# Mutating a minibinder against an Actinomadura DUF5666 domain

The site on this DUF5666 domain-containing protein from Actinomadura poses a mixed chemical problem. It combines an exposed strand edge, whose backbone offers hydrogen bonds, with aromatic and small nonpolar side chains bordered by arginines and lysines. A binder has to cover the nonpolar surface while accommodating the positive charge around it.

Target sequence: MKRKDGFHLATWQRGKITAVSATGVTVRSDDGVSWTWTSDGKTRVRKNGEKSSLKGLASGDQVLVAGERSGGTRTARLIRVPKHR

Starting 76-residue minibinder: DNLSSMEQAFIELLEFLAEHSTANEVLINEQEPGGEAQVFRDDDGRLKVVQLEEEDGDYYFVVRDEDGEILFRARQ

All structures and outcomes here come from a computer model and remain unverified by experiment.

The binder's first strand and flanking loops pair with target residues Gly6 to Trp12, while its first helix lies across target Ala10, Trp12 and Ala66 and reaches the basic rim. Each design mutates the template, meaning the best binder so far. Residues belong to the binder unless labelled as the target's.

## Leu17Ala + Glu25Gly

Helix residue Leu17 rests against target Trp12, and strand residue Glu25 contacts target Leu9 and Thr11 and forms a salt bridge with target Arg69. The Leu17Ala + Glu25Gly variant is predicted to bind far less tightly than the template. No reliable pose emerges. Both mutations remove interface atoms, and glycine may also destabilize the strand.

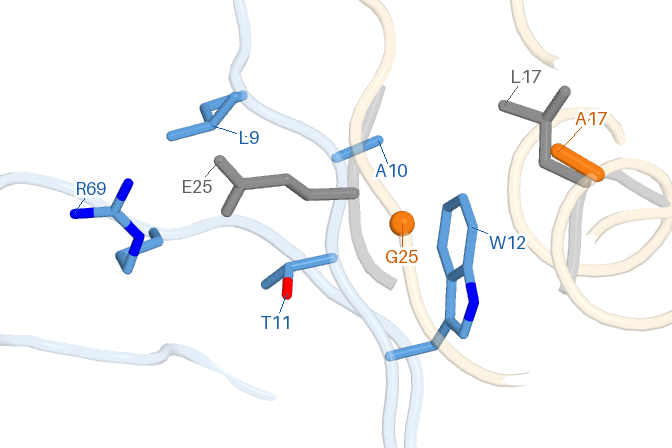
Leu17Ala + Glu25Gly overlaid on the template's pose near target Trp12 and Arg69, with old side chains gray, new ones orange and target residues blue. Here and below, any dashes link polar atoms that lie close in one sampled model; the discussion ignores those that don't recur across predictions.

## Ala18Arg + Glu25Gly + Leu27Ser

Ala18 sits against target Trp12 and Leu64, Glu25 pairs with target Arg69, and Leu27 covers target Phe7 and Leu9. Relative to the template, these mutations make a much poorer predicted binder. The model cannot place it with confidence. Arginine may crowd a nonpolar spot while the other mutations strip the strand of contacts.

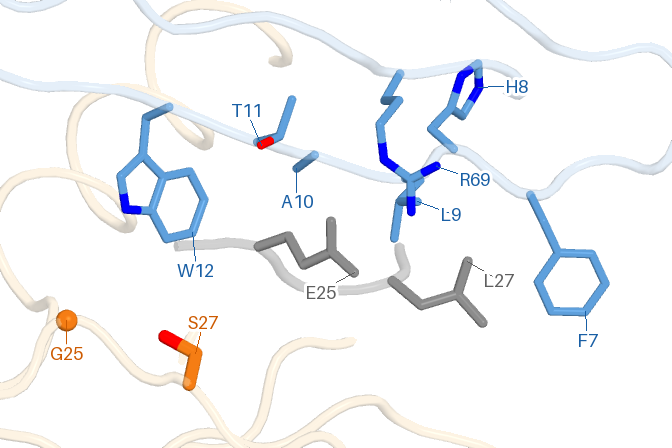
Glu25Gly and Leu27Ser overlaid on the template's pose near target Phe7, Leu9 and Arg69.

## Val26Trp + Asn29Val + Gln31Arg

Val26 makes a backbone hydrogen bond with target Ala10 and touches target Trp12. Asn29 and Gln31 contact target Phe7, and Gln31 also bonds to the target Gly6 backbone. Predicted binding after these mutations is much weaker. The pose is uncertain, and tryptophan may be too large for valine's place.

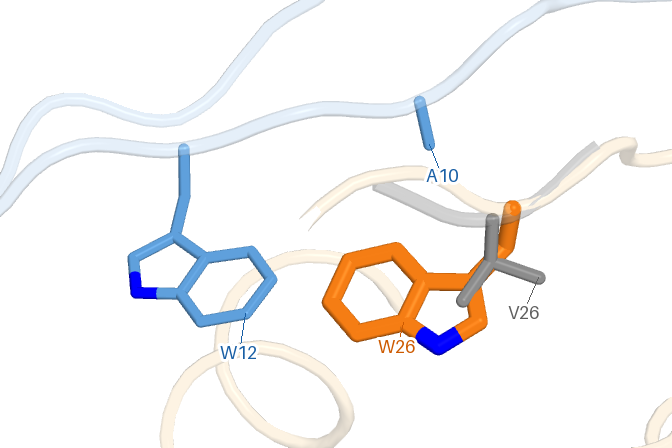
Val26Trp beside target Ala10 and Trp12.

## Leu17Trp + Glu19Gly

In the helix, Leu17 meets target Trp12 and Glu19 forms a salt bridge with target Arg80. This variant is expected to bind far less tightly than the template. No dependable complex results. Tryptophan could overfill the space, while glycine gives up a charge pair and tends to weaken helices.

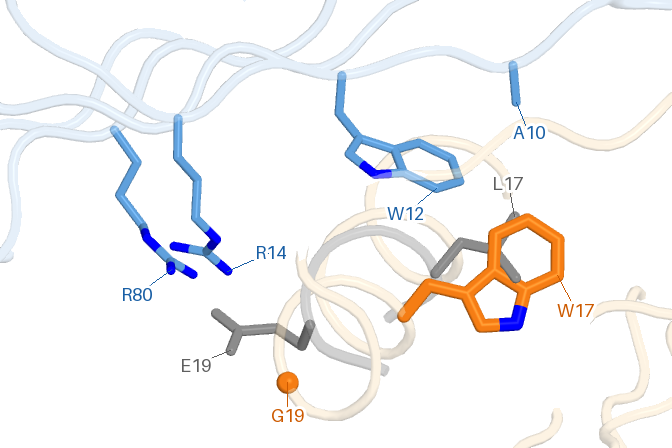
Leu17Trp + Glu19Gly overlaid on the template's pose near target Trp12 and Arg80.

## Leu3Ala + Asn24Tyr + Ile28Met

Leu3 touches target Lys42, Asn24 hydrogen-bonds to the backbone at target Thr11 and Trp12, and Ile28 pairs with target His8. Against the template, the modelled result is a far poorer binder. Its position is unresolved. Disturbed strand pairing is possible, but no contacts are available to confirm it.

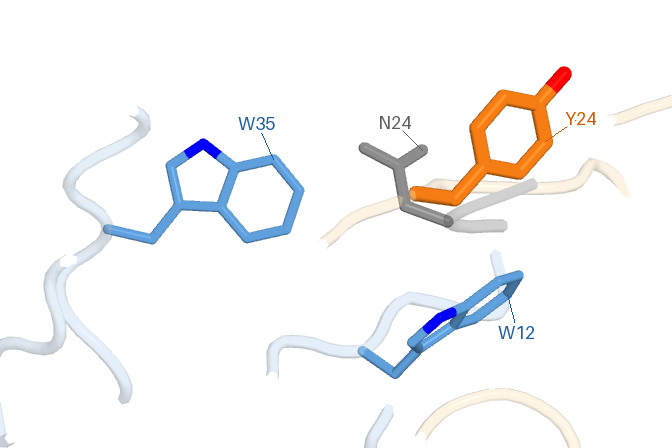
Asn24Tyr beside target Trp12 and Trp35.

## Leu3Met + Glu7Arg + Leu27Met

Leu3 and Glu7 both contact target Lys42, the latter through a salt bridge, and Leu27 lies on target Phe7 and Leu9. Computed binding after these mutations is weaker. Met27 keeps leucine's partners, but Met3 and Arg7 make no lasting contact, and Ile11 leaves target Arg77 and Leu78. Charge reversal beside the lysine plausibly loosens this end of the helix.

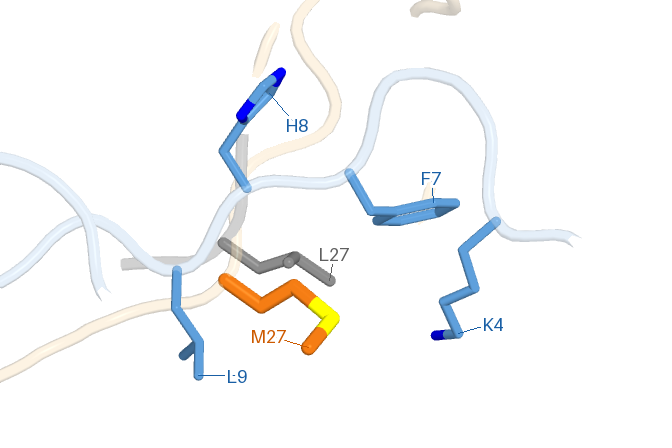
Leu27Met beside target Phe7 and Leu9.

## Asp1Asn + Phe10Asn + Leu17Phe

Asp1 only grazes target Lys51, Phe10 lies against target Met1 and His8, and Leu17 contacts target Trp12. The variant is predicted to bind much less tightly than the template. The model finds no convincing arrangement. Losing the ring at position 10 is a candidate cause, though not an isolated one.

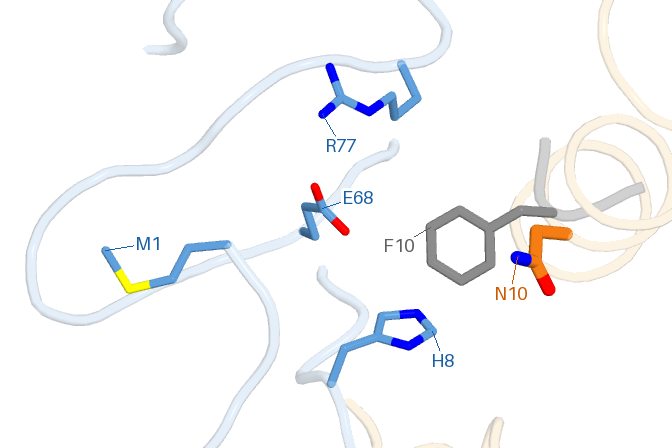
Phe10Asn among target Met1, His8, Glu68 and Arg77.

## Leu17Phe + Ala23Glu + Glu30Asp

Leu17 touches target Trp12, and loop residue Ala23 makes a backbone hydrogen bond with it. Glu30 hydrogen-bonds to target Gly6 and His8. Relative to the template, these mutations give a better predicted binder, which becomes the new template.

Phe17 spans target Ala10 and Trp12, Glu23 retains the backbone bond, and Asp30 keeps its bonds while fitting against target Gly6. Elsewhere, Gln8 gains a hydrogen bond to target Arg44. Broader nonpolar coverage by the ring may help, although credit is shared. The preceding design also carries Phe17, so its loss probably stems from its other mutations.

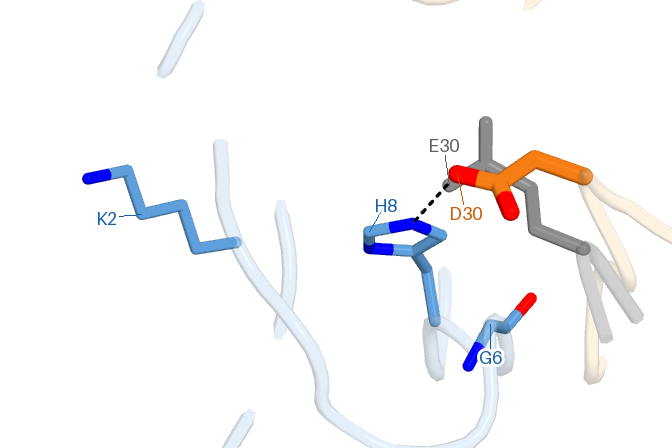
Glu30Asp beside target Gly6 and His8.

## Glu7Tyr + Phe10Ser + Leu27His

In the new template, Glu7 pairs with target Lys42, Phe10 contacts target His8 and Glu68, and Leu27 covers target Phe7 and Leu9. Modelled binding after these mutations is far weaker. No trustworthy pose remains, perhaps because a salt bridge and nonpolar packing are removed together.

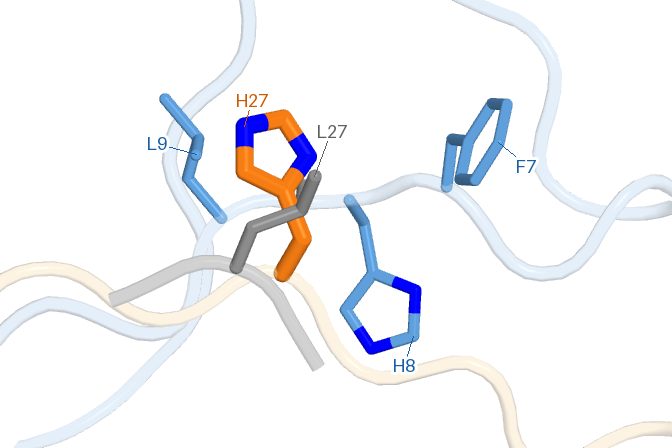
Leu27His beside target Phe7, His8 and Leu9.

## Phe10His + Leu27Asn

Phe10 rests on target His8 and Glu68, and Leu27 on target Phe7 and Leu9. This variant is expected to bind less tightly than the template. His10 keeps both partners and adds a hydrogen bond to target Glu68, whereas Asn27 loses target Leu9. The new bond apparently does not repay the loss of hydrophobic surface.

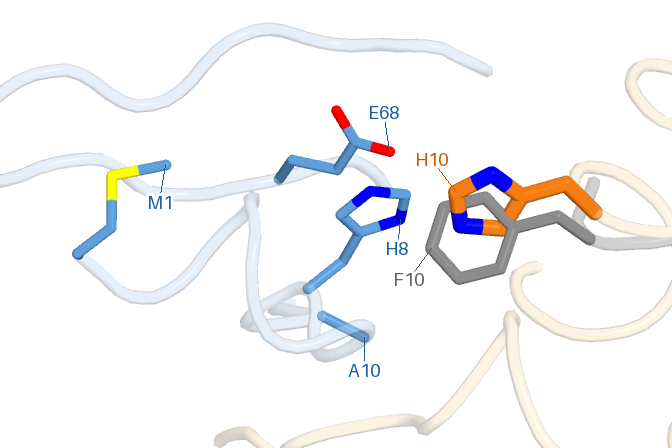
Phe10His beside target His8 and Glu68.

## Leu3Phe + Glu7Thr + Gln8Thr

Leu3 brushes target Arg44, Gln8 hydrogen-bonds to it, and Glu7 pairs with target Lys42. Compared with the template, the mutations make a poorer predicted binder. Thr8 preserves the hydrogen bond, but neither Phe3 nor Thr7 engages the target consistently. The missing salt bridge is a likely contributor.

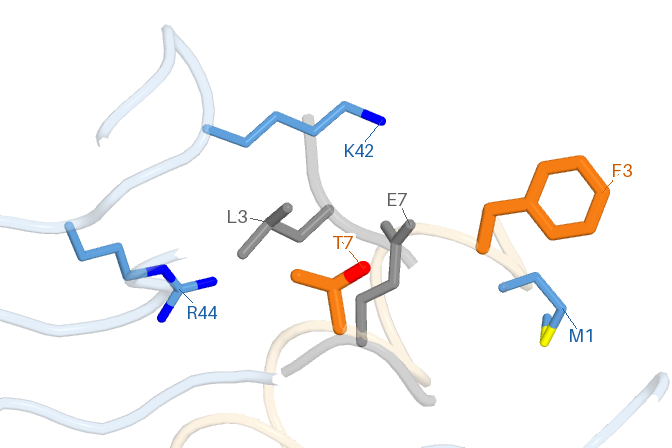
Leu3Phe and Glu7Thr near target Lys42 and Arg44.

## Glu7Trp + Gln8Asn + Phe17Ile

Along the helix, Glu7 engages target Lys42, Gln8 target Arg44, and Phe17 target Ala10 and Trp12. Predicted binding after these mutations is much weaker. Trp7 lies against target Lys42 and Arg77 without the charge pair, and Asn8 keeps its hydrogen bond. Ile17 misses target Ala10, and Ser21 loses its bonds to target Trp12 and Arg14, suggesting that the helix and following loop settle differently.

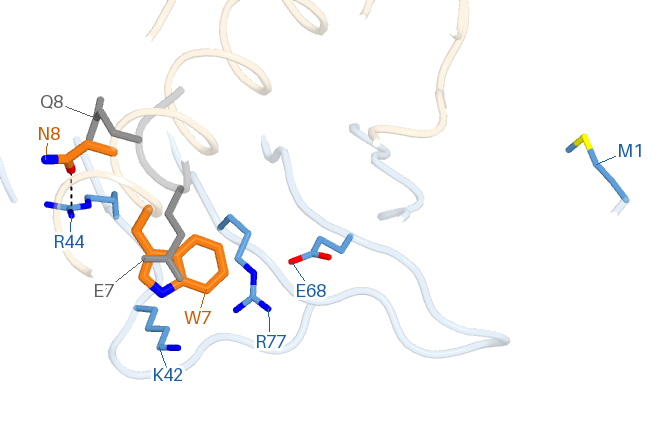
Glu7Trp and Gln8Asn near target Lys42, Arg44 and Arg77.

## Met6Ile + Glu7Arg + Phe17Asn

Met6 has no persistent partner, Glu7 pairs with target Lys42, and Phe17 bridges target Ala10 and Trp12. The variant is computed to bind far less tightly than the template. Ile6 reaches target Lys42 and Arg77, but Arg7 is disengaged and Asn17 touches only target Trp12. Charge reversal and a polar residue on the nonpolar patch probably outweigh the added packing.

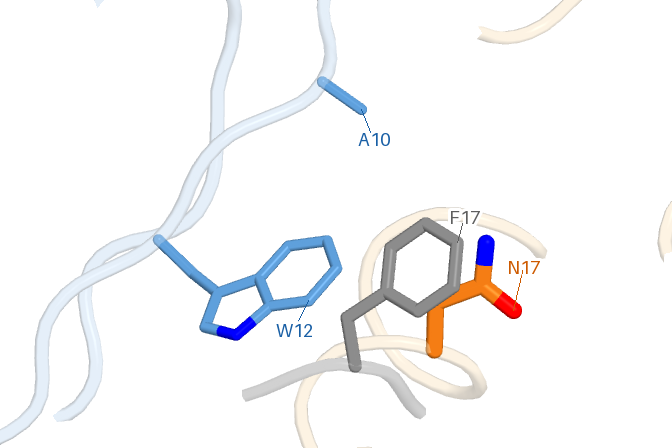
Phe17Asn beside target Ala10 and Trp12.

## Ile28Val + Asp30Thr

Ile28 pairs with the backbone of target His8, while Asp30 hydrogen-bonds to target Gly6 and His8. Relative to the template, these mutations yield a better predicted binder and are carried forward. Val28 retains the pairing. Thr30 gives up the hydrogen bond to target His8 but still touches it, and adds one to the target Gly6 backbone. Two compact, β-branched residues may suit this extended segment, though their effects are not separated.

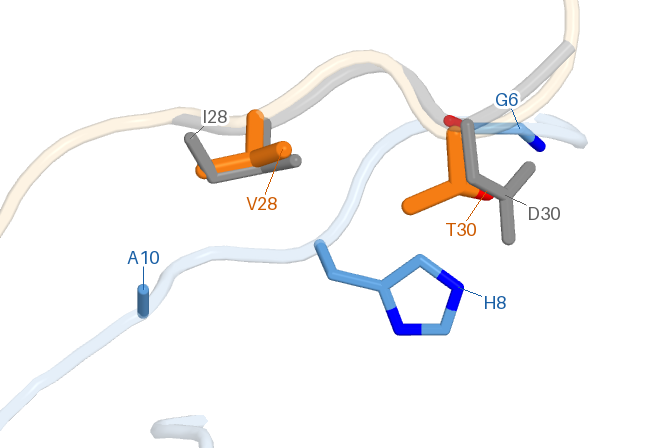
Ile28Val + Asp30Thr beside target Gly6, His8 and Ala10.

## Leu14Tyr + Leu27Phe + Val28Leu

Leu14 sits among target Ala10, Ala66, Gly67 and Arg77. Leu27 covers target Phe7 and Leu9, and Val28 pairs with target His8. Modelled binding after these mutations is weaker. Tyr14 hydrogen-bonds to target Glu68 but leaves target Ala66, Phe27 loses target Leu9, and Leu28 adds contact with target His8. The rings seem to fit less closely than the leucines they replace.

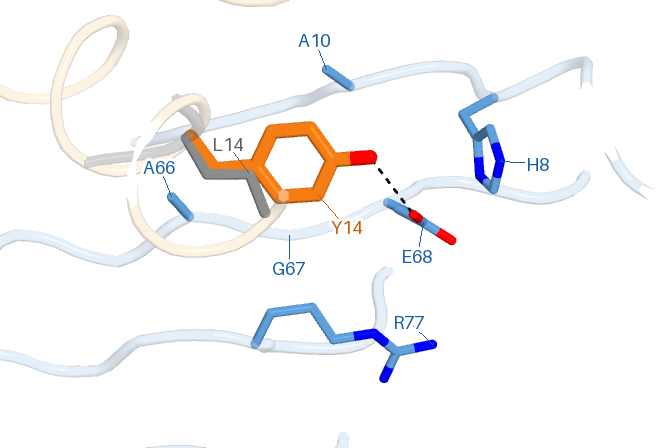
Leu14Tyr among target Ala10, Ala66, Gly67, Glu68 and Arg77.

## Val26Ile + Val28Ile + Asp43Lys

Val26 and Val28 pair with target Ala10 and His8, respectively, and loop residue Asp43 forms a salt bridge with target Arg14. This variant is predicted to bind far less tightly than the template. Both isoleucines keep the valines' contacts, but Lys43 finds no stable partner, and Ser21 loses its bonds to target Trp12 and Arg14. Repulsion by the target arginine is a plausible cause, although the added strand bulk may contribute.

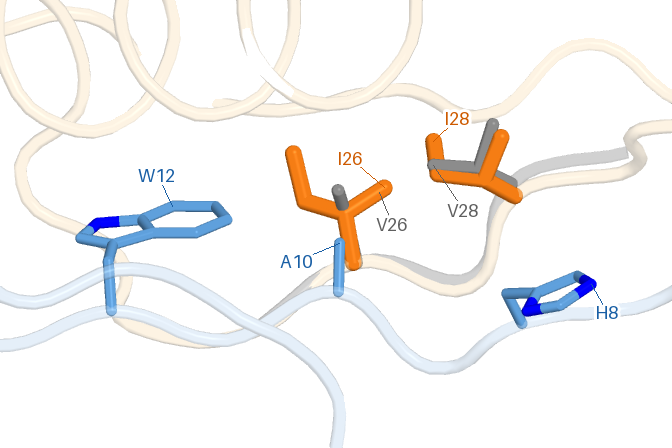
Val26Ile and Val28Ile beside target His8, Ala10 and Trp12.

## Overall best design

The best design is the Ile28Val + Asp30Thr template, which differs from the start by Leu17Phe + Ala23Glu + Ile28Val + Glu30Thr. It is predicted to bind far better than the starting binder, with a confidently modelled interface.

Final sequence: DNLSSMEQAFIELLEFFAEHSTENEVLVNTQEPGGEAQVFRDDDGRLKVVQLEEEDGDYYFVVRDEDGEILFRARQ

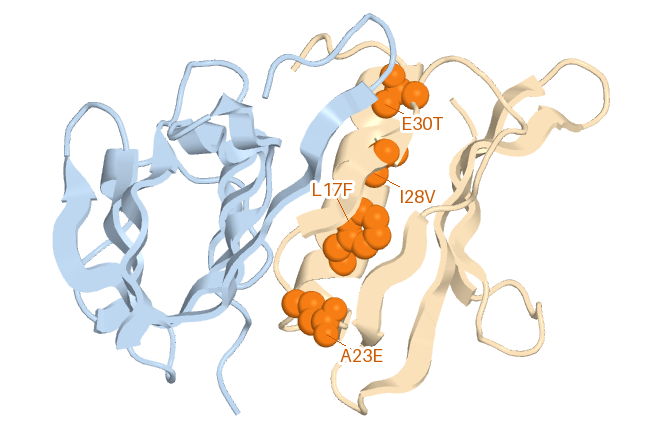
The final complex, with the target pale blue, the binder pale orange and side chains that differ from the start as orange spheres.

## What the target wants

Because the mutations come in groups, individual preferences are inferences. The predictions favor a binder whose residues 24, 26, 28 and 30 pair with the target backbone from Trp12 to Gly6, with compact side chains: valine at 26 and 28, and threonine at 30. Leucine at 27 covers target Phe7 and Leu9.

On the helix, they favor phenylalanine at 10 against target His8, leucine at 14 over target Ala66 and Gly67, phenylalanine at 17 across target Ala10 and Trp12, and a small residue at 18. Around this core, acidic Glu7, Glu15, Glu19, Glu25 and Asp43 meet the target's Lys42, Arg80, Arg69 and Arg14.

The predictions argue against removing or reversing those charges, placing glycine in the helix or strand, introducing polar residues at 10, 17 or 27, and forcing tryptophan into 17 or 26.